The binder in this lesson covers a stretch of its target that runs from a group of loops and short helices onto the largely hydrophobic face of the C-terminal helix. The target is a probable glucosyltransferase, an EpsF homolog from Geomicrobium, and the sequence may be just one domain of it.

Target: MILVVLGTQELPFTRLLEQVNNLKEKGVIEEEIIVQNGHTPADQFAHLNATPFFSYDEMSELYDQASVIISHGGTGSLITGIKKNKPVIAVARLSQHGEHNDDHQTEIVAQFKETEHIIASDSLEEDIKRAFAGFKPAPYESGQTQIITMIRNYINNI

Starting design, a 94-residue minibinder: FFDPFEGVRLSDLTKEERRIFVSLLRTIANVWDDPNAVPEDLTREEVEEDFRAMRPYFWALFRENGQSKKKRRELMIDAEGLVDWIAELIDERN

A model of the two together, with the target as the first chain:
Amino acid sequence: MILVVLGTQELPFTRLLEQVNNLKEKGVIEEEIIVQNGHTPADQFAHLNATPFFSYDEMSELYDQASVIISHGGTGSLITGIKKNKPVIAVARLSQHGEHNDDHQTEIVAQFKETEHIIASDSLEEDIKRAFAGFKPAPYESGQTQIITMIRNYINNI
Amino acid sequence: FFDPFEGVRLSDLTKEERRIFVSLLRTIANVWDDPNAVPEDLTREEVEEDFRAMRPYFWALFRENGQSKKKRRELMIDAEGLVDWIAELIDERN
Repeated sequence: MILVVLGTQELPFTRLLEQVNNLKEKGVIEEEIIVQNGHTPADQFAHLNATPFFSYDEMSELYDQASVIISHGGTGSLITGIKKNKPVIAVARLSQHGEHNDDHQTEIVAQFKETEHIIASDSLEEDIKRAFAGFKPAPYESGQTQIITMIRNYINNI
Repeated sequence: FFDPFEGVRLSDLTKEERRIFVSLLRTIANVWDDPNAVPEDLTREEVEEDFRAMRPYFWALFRENGQSKKKRRELMIDAEGLVDWIAELIDERN
């Protein structure tokens, strides 16, 4: 199963859904596709099974089931897939397409590409093939628990 | 050049900046323990703006906890991931 994650931003990311739907229609993608589409309308795409929002537990289960994750450039979405050792293809939302107020996602995607944790998308069809051909993300050790410890220590000592 | 935060210390927090920083830190820690602990009046814009403004003090927090420059870069990304997660929880409420 391929999980497509658009995040919860209000601006639409129709460009990504269009690309994924077309690849499914063409038979490039044979896997079942599940989409978390947020605020992006998805009813027009015949080959996508879209739900705007999943619960935290539902999203966690979908990440676990996925063979490949196609995600917008949201840091939270990318880290979740990386921590589960999944092949993540990142497609940054772009201000020029009205998908985001700025181009911050391109900076995030570039950072994770440089450390070899994700595939920064240039050509989605080729990137999907690379992911299924056995892209092996570099190991990622999340520091989120360490951050919480540092936070609690700071708060407790002021 | 590309580390503009290197000169910033936690002792540099003004009284108002400390109030914002501590409020943000408490929110992160509380929501980590319980995703339902997101304050009802907190907006996505507010948590994102507060994090952006407090980024130098997150850098200082990590440095003062003995983290290497390389590890601090990784921790800044992890901190943004926590804030993005909270922002998503806020949006799901709406």

All structures and changes in binding here come from computation, with nothing measured. Substitutions are always in the binder, and each design is compared with its parent, the best design up to that point.

Should L82I, in the binder's third helix, go into the affinity-maturation round?

Prediction: Optional; binding seems unaffected. Leucine rests against target Q144 and I147, while isoleucine, which branches closer to the backbone, keeps only Q144. Losing that one contact appears tolerable, and the parent stays.

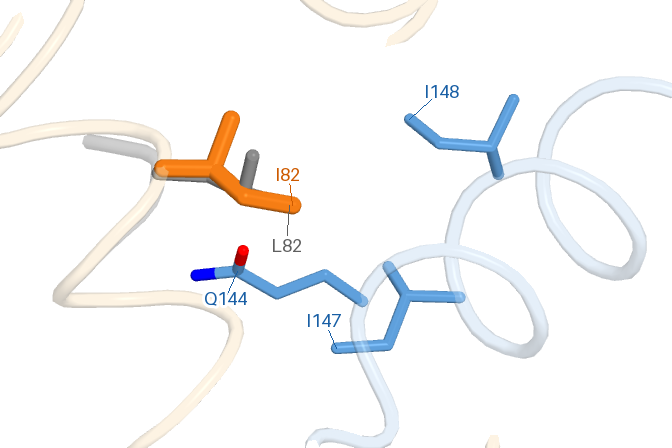
L82I beside target Q144, I147 and I148, with the old side chain in gray, the new one in orange and target residues in blue. Each close-up shows one of several predicted models, with close polar atoms joined by dashes; the text goes by what most predictions agree on, which may be fewer bonds.

How would you characterise the binding outcome of E74Q, also in the third helix?

Prediction: Improved binding. The glutamate has no steady partner, whereas glutamine hydrogen-bonds to target Y140. An amide can both donate and accept hydrogen bonds and is easier to take out of water than a carboxylate, which may explain the gain. Binder P35 also meets target Y56. E74Q is carried forward.

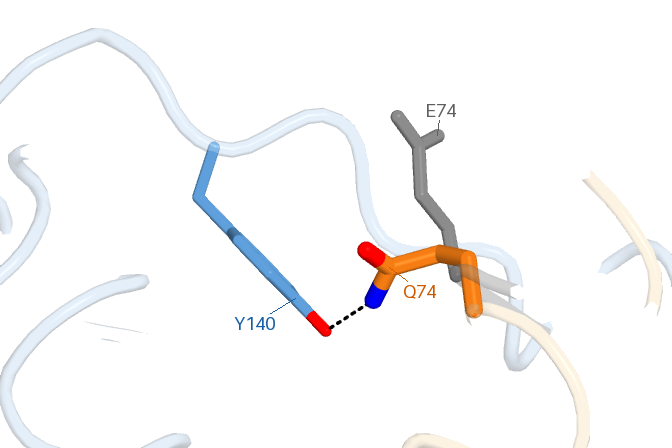
E74Q with target Y140.

Is the I77L variant a weaker or stronger partner for the target?

Prediction: Stronger, it appears. Both side chains lie against target Q111 and F112, so the partners at this position do not explain the difference. Leucine generally suits a helix better and may seat the third helix more comfortably; further along it, binder D84 gains a hydrogen bond to the backbone of target G76. This design becomes the parent.

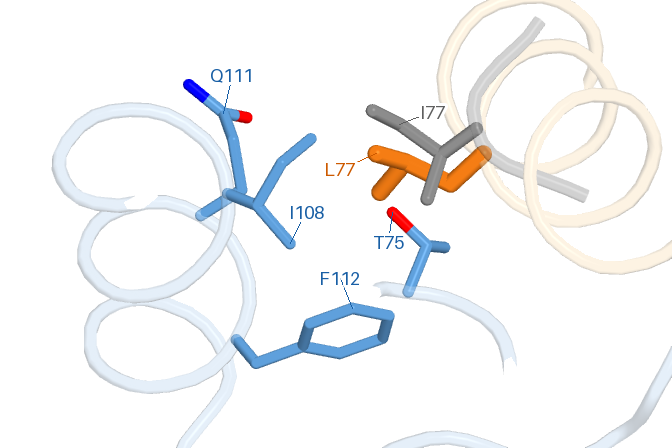
I77L among target T75, I108, Q111 and F112.

Should L82M go into the affinity-maturation round?

Prediction: Yes; it seems to boost binding. Methionine keeps leucine's contacts with target Q144 and I147 and adds I148. Since isoleucine brought no gain here, the benefit probably comes from the reach of a long, flexible hydrophobic chain. M82 joins Q74 and L77 in the parent.

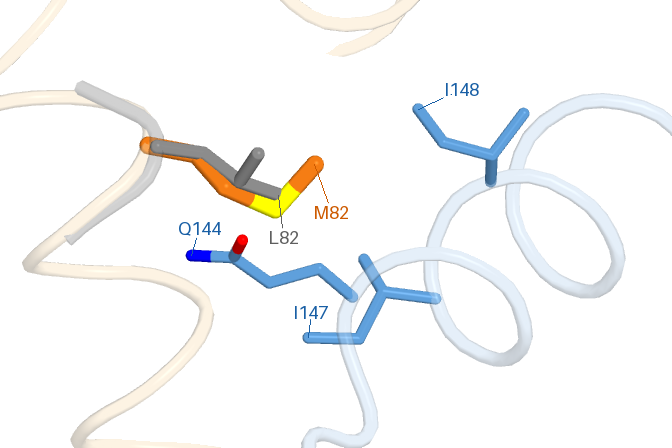
L82M with target Q144, I147 and I148.

What is the binding outcome of F21L, in the binder's first helix?

Prediction: Essentially unchanged binding. Leucine leans on target Y154 as phenylalanine does, although binder L25 loses touch with target I155. A ring seems unnecessary for covering this tyrosine. The parent keeps F21.

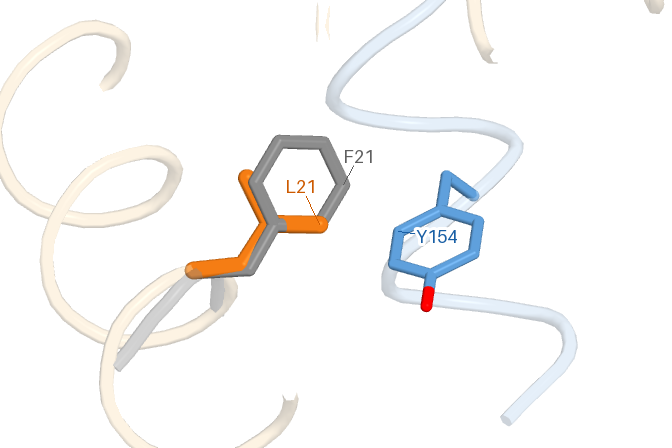
F21L next to target Y154.

Does W32F make the binder a weaker or stronger partner?

Prediction: Apparently neither. Tryptophan in the first helix spans target Q144 and I148, and the smaller ring touches only I148. Binder D78 also loses its contacts with Q144, while binder K71 gains a hydrogen bond to target Q146. These changes may offset one another, and W32 stays.

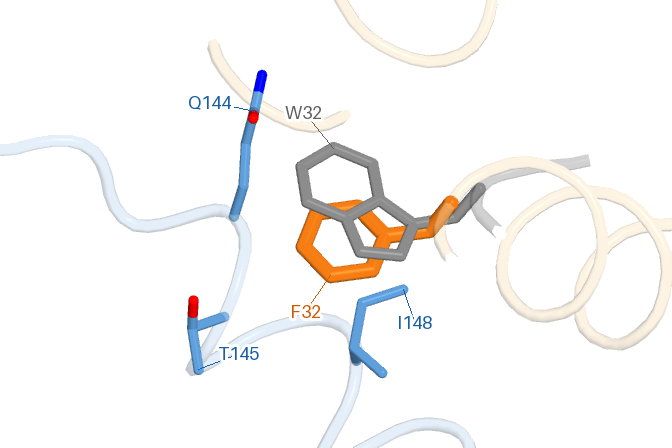
W32F near target Q144, T145 and I148.

Does D33E deserve a place in the affinity-maturation round?

Prediction: Optional; binding seems about the same. Either acid forms a salt bridge from the first helix to target R152, whose flexible side chain can presumably accommodate the extra methylene. The backbone hydrogen bond from binder D78 to target Q144 disappears without evident cost. The parent is retained.

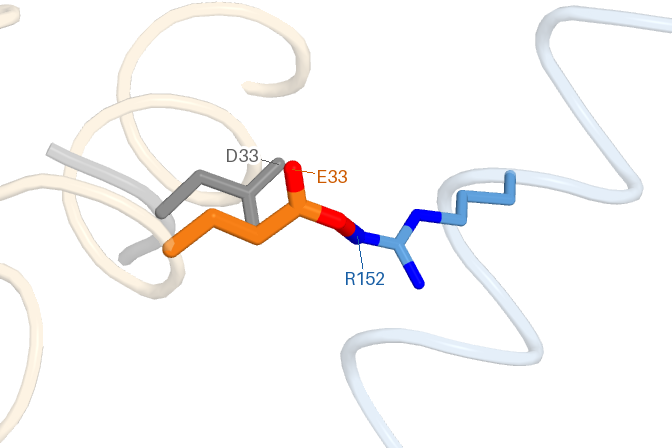
D33E with target R152.

How would you characterise the binding outcome of D78R, in the third helix?

Prediction: Severely impaired binding. Aspartate nestles against the target loop leading into the C-terminal helix, hydrogen-bonding to Y140 and the backbone of G143, while its own backbone bonds to Q144. Arginine makes none of these bonds and merely rests on target T115 and Q144.

The binder shifts, and despite some new contacts elsewhere, Q74 loses target Y140 and E141, and L77 loses target F112. A long, positive side chain apparently cannot fill the role of a compact hydrogen-bond acceptor. D78 stays.

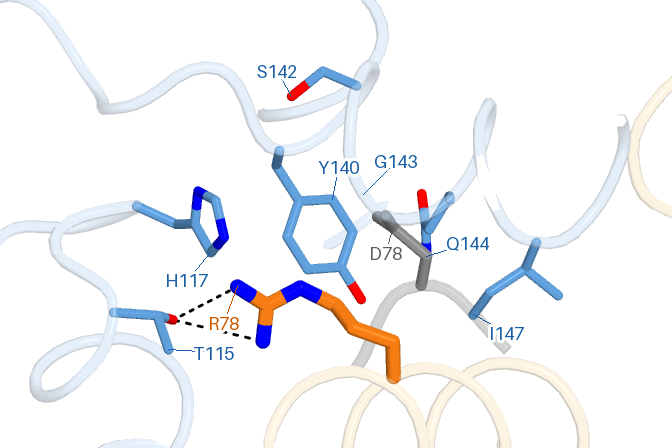
D78R amid target T115, H117, Y140, S142, G143, Q144 and I147.

Is the Q74L variant a weaker or stronger partner for the target?

Prediction: Much weaker, it appears. In the current parent, glutamine lies against target Y140 and hydrogen-bonds to the backbone of E141. Leucine only grazes target T115, H117 and Y140, and a new salt bridge from binder R73 to target E114 does not compensate. With glutamate and leucine both behind glutamine, the site seems to favor a neutral polar group. Q74 is kept.

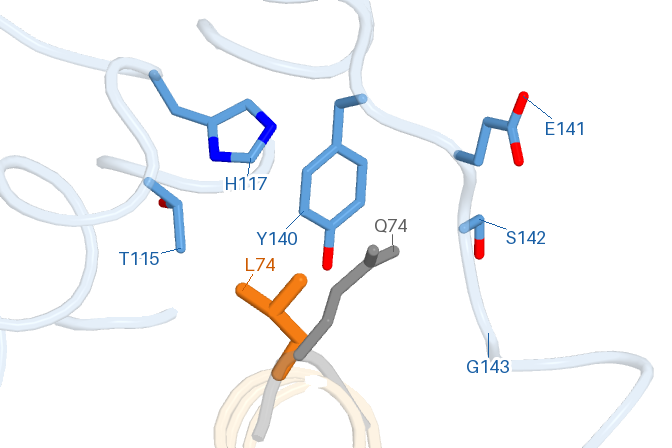
Q74L near target T115, H117, Y140, E141, S142 and G143.

Should F21Y go into the affinity-maturation round?

Prediction: Optional; binding seems unaffected. Tyrosine sits against target Y154 like phenylalanine, and its hydroxyl finds no hydrogen bond across the interface. Several sizeable side chains evidently serve equally here, so the parent stands.

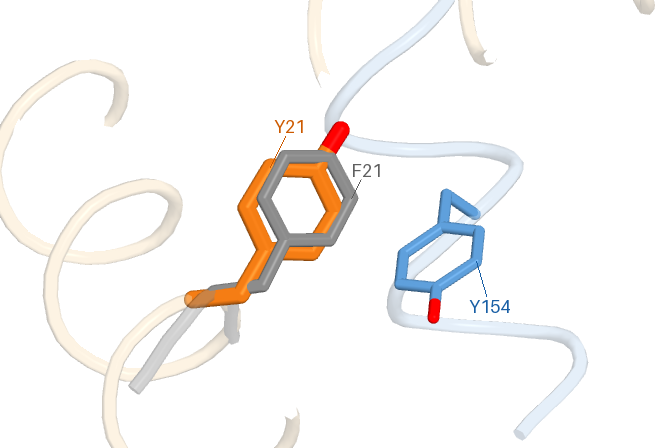
F21Y beside target Y154.

What is the binding outcome of L75A, in the third helix?

Prediction: Greatly impaired binding. Leucine covers target G143 and I147, while alanine reaches only I147. The neighbors rearrange too: binder D78 trades its packing on G143 for I147, and binder M82 loses I147. Glycine leaves room for a partner's side chain, and leucine probably fills that space while bracing the residues around it. L75 stays.

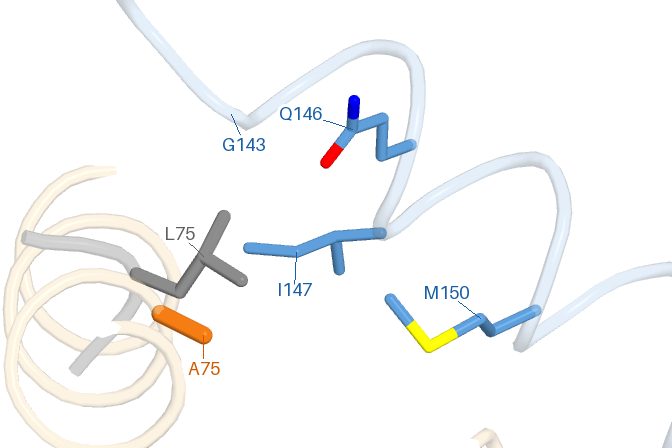
L75A with target G143, Q146, I147 and M150.

Is the K71R variant a weaker or stronger partner?

Prediction: Apparently neither. In this parent the lysine, early in the third helix, just brushes target E141, G143 and Q146. Arginine hydrogen-bonds to Q146 and the E141 backbone, and binder Q67 also bonds to Q146. Such bonds may do little more than replace bonds to water, so extra contacts need not mean progress. The parent is unchanged.

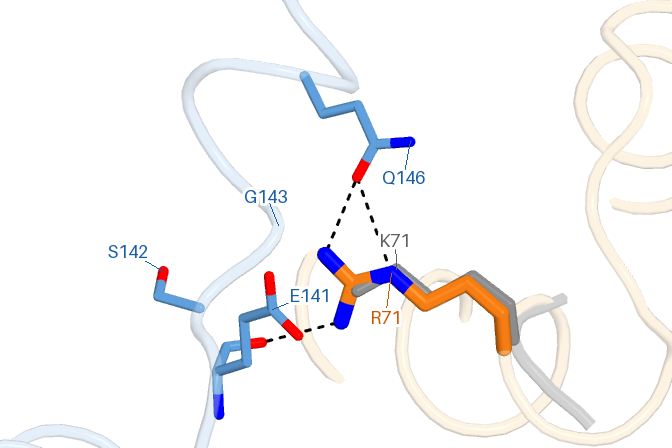
K71R near target E141, S142, G143 and Q146.

Should E88S, toward the end of the third helix, go into the affinity-maturation round?

Prediction: No; it seems to undermine binding badly. Glutamate only skims target G7, T8, H72 and S77, and serine has no steady contact. Binder Q74 loses its packing on target Y140, while binder E92 picks up target S55 and Y56. These contacts do not readily explain so large a drop, though the lost charge could matter. E88 is retained.

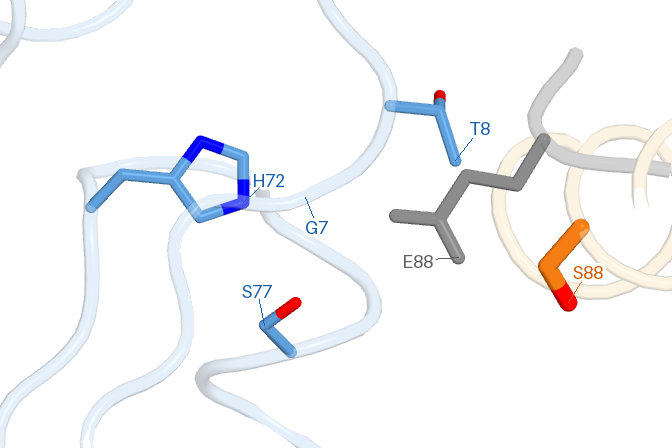
E88S near target G7, T8, H72 and S77.

How would you characterise the binding outcome of F21L and E80D together?

Prediction: Improved binding. L21 keeps the contact with target Y154. In the third helix, E80 lies against target T75, H104 and I108 and hydrogen-bonds only to H104; the shorter aspartate gives up I108 but bonds to both T75 and H104. Binder D84 also settles against target G74.

F21L alone made no difference to this same parent, which points to E80D, perhaps through a better-placed carboxylate, although it is not tested by itself. Both substitutions are carried forward.

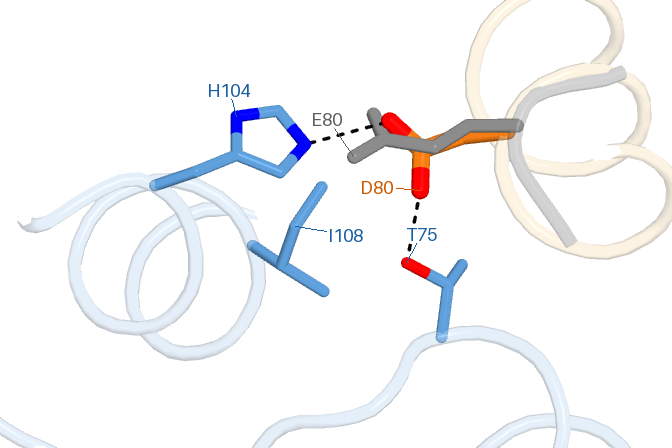
E80D with target T75, H104 and I108.

Is the E88A variant a weaker or stronger partner for the target?

Prediction: Far weaker, it appears. In the new parent, glutamate rests on target T8, a contact that alanine cannot keep. Binder R44 loses target Q9, binder R52 loses its salt bridge to target D102, and binder D84 leaves target G74. Alanine favors helices yet fares badly like serine, suggesting that glutamate's length or charge is what counts. The parent keeps E88.

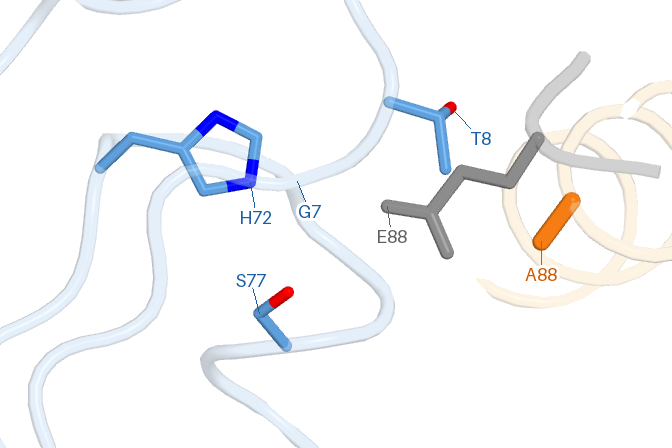
E88A near target G7, T8, H72 and S77.

Should the third-helix pair G81E and M82I go into the affinity-maturation round?

Prediction: No; the pair seems to weaken binding sharply. Glycine sits in light contact with target T75, G76, I79 and Q144. Glutamate there presses on I79, forms a salt bridge with target K83 and hydrogen-bonds to Q144. Meanwhile, isoleucine gives up methionine's contact with target I148, and binder D78 loses its hold on Q144.

The glutamate may crowd a close approach between the proteins, but isoleucine also undoes an earlier gain, so the loss cannot be assigned to either alone. Neither is adopted.

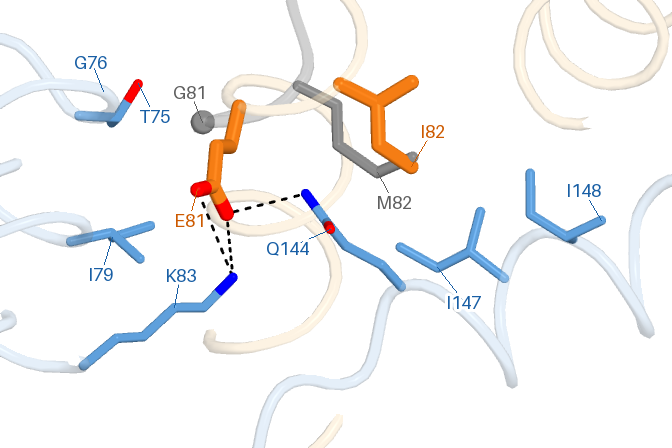
G81E and M82I among target T75, G76, I79, K83, Q144, I147 and I148.

What is the binding outcome of D78Y?

Prediction: Heavily impaired binding. Tyrosine still touches target G143 and Q144, but aspartate's hydrogen bonds are gone, along with its contacts to Y140 and S142. More distant links to target Q9, D102 and Q111 also disappear. As with arginine, bulk seems a poor replacement for a small acid fitted to this loop. D78 stays.

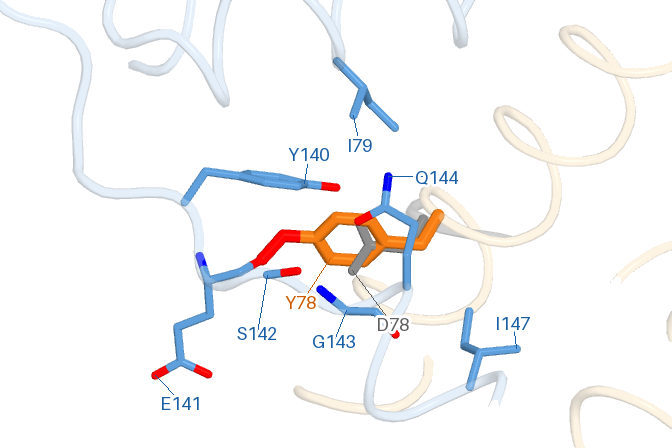
D78Y amid target I79, Y140, E141, S142, G143, Q144 and I147.

The best design overall carries F21L, E74Q, I77L, E80D and L82M. It is predicted to bind far better than the starting design, with a confidently modelled interface.

Final design: FFDPFEGVRLSDLTKEERRILVSLLRTIANVWDDPNAVPEDLTREEVEEDFRAMRPYFWALFRENGQSKKKRRQLMLDADGMVDWIAELIDERN

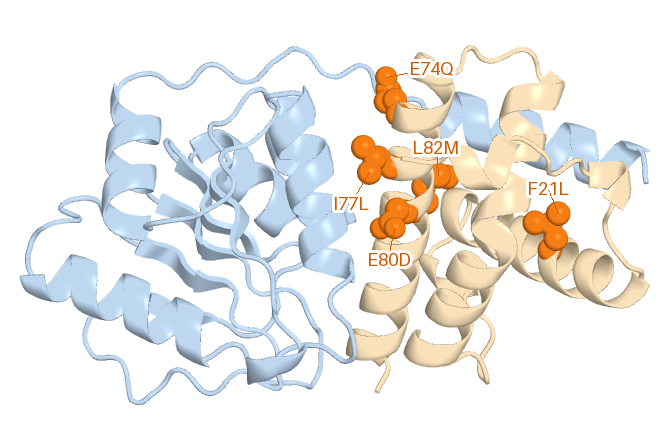
The whole final complex, with the target in pale blue, the binder in pale orange and side chains that differ from the start as orange spheres.

So what does this target want from a binder? The predictions place the most sensitive positions in the binder's third helix. Against the target loop from Y140 to G143, they favor a neutral amide at binder position 74 and a compact acid at 78. They favor leucine at 75 over target G143 and I147, leucine at 77 against target Q111 and F112, and methionine at 82 reaching target I148. Aspartate at 80 appears to suit target T75 and H104, and glutamate at 88 is worth keeping near target T8, modest as its contact looks.

The binder's first two helices cover the target's C-terminal helix, including I147, M150, I151 and Y154, with mostly hydrophobic side chains. The positions tested in this region are more forgiving: the predictions accept phenylalanine, leucine or tyrosine at 21, tryptophan or phenylalanine at 32, and either acid at 33 opposite target R152.

The predictions discourage bulky replacements at binder position 78, leucine at 74, trimming the side chains at 75 or 88, and combining glutamate at 81 with isoleucine at 82. Throughout, they favor side chains that fit while preserving their neighbors' contacts, since a new hydrogen bond or salt bridge alone does not guarantee a better design.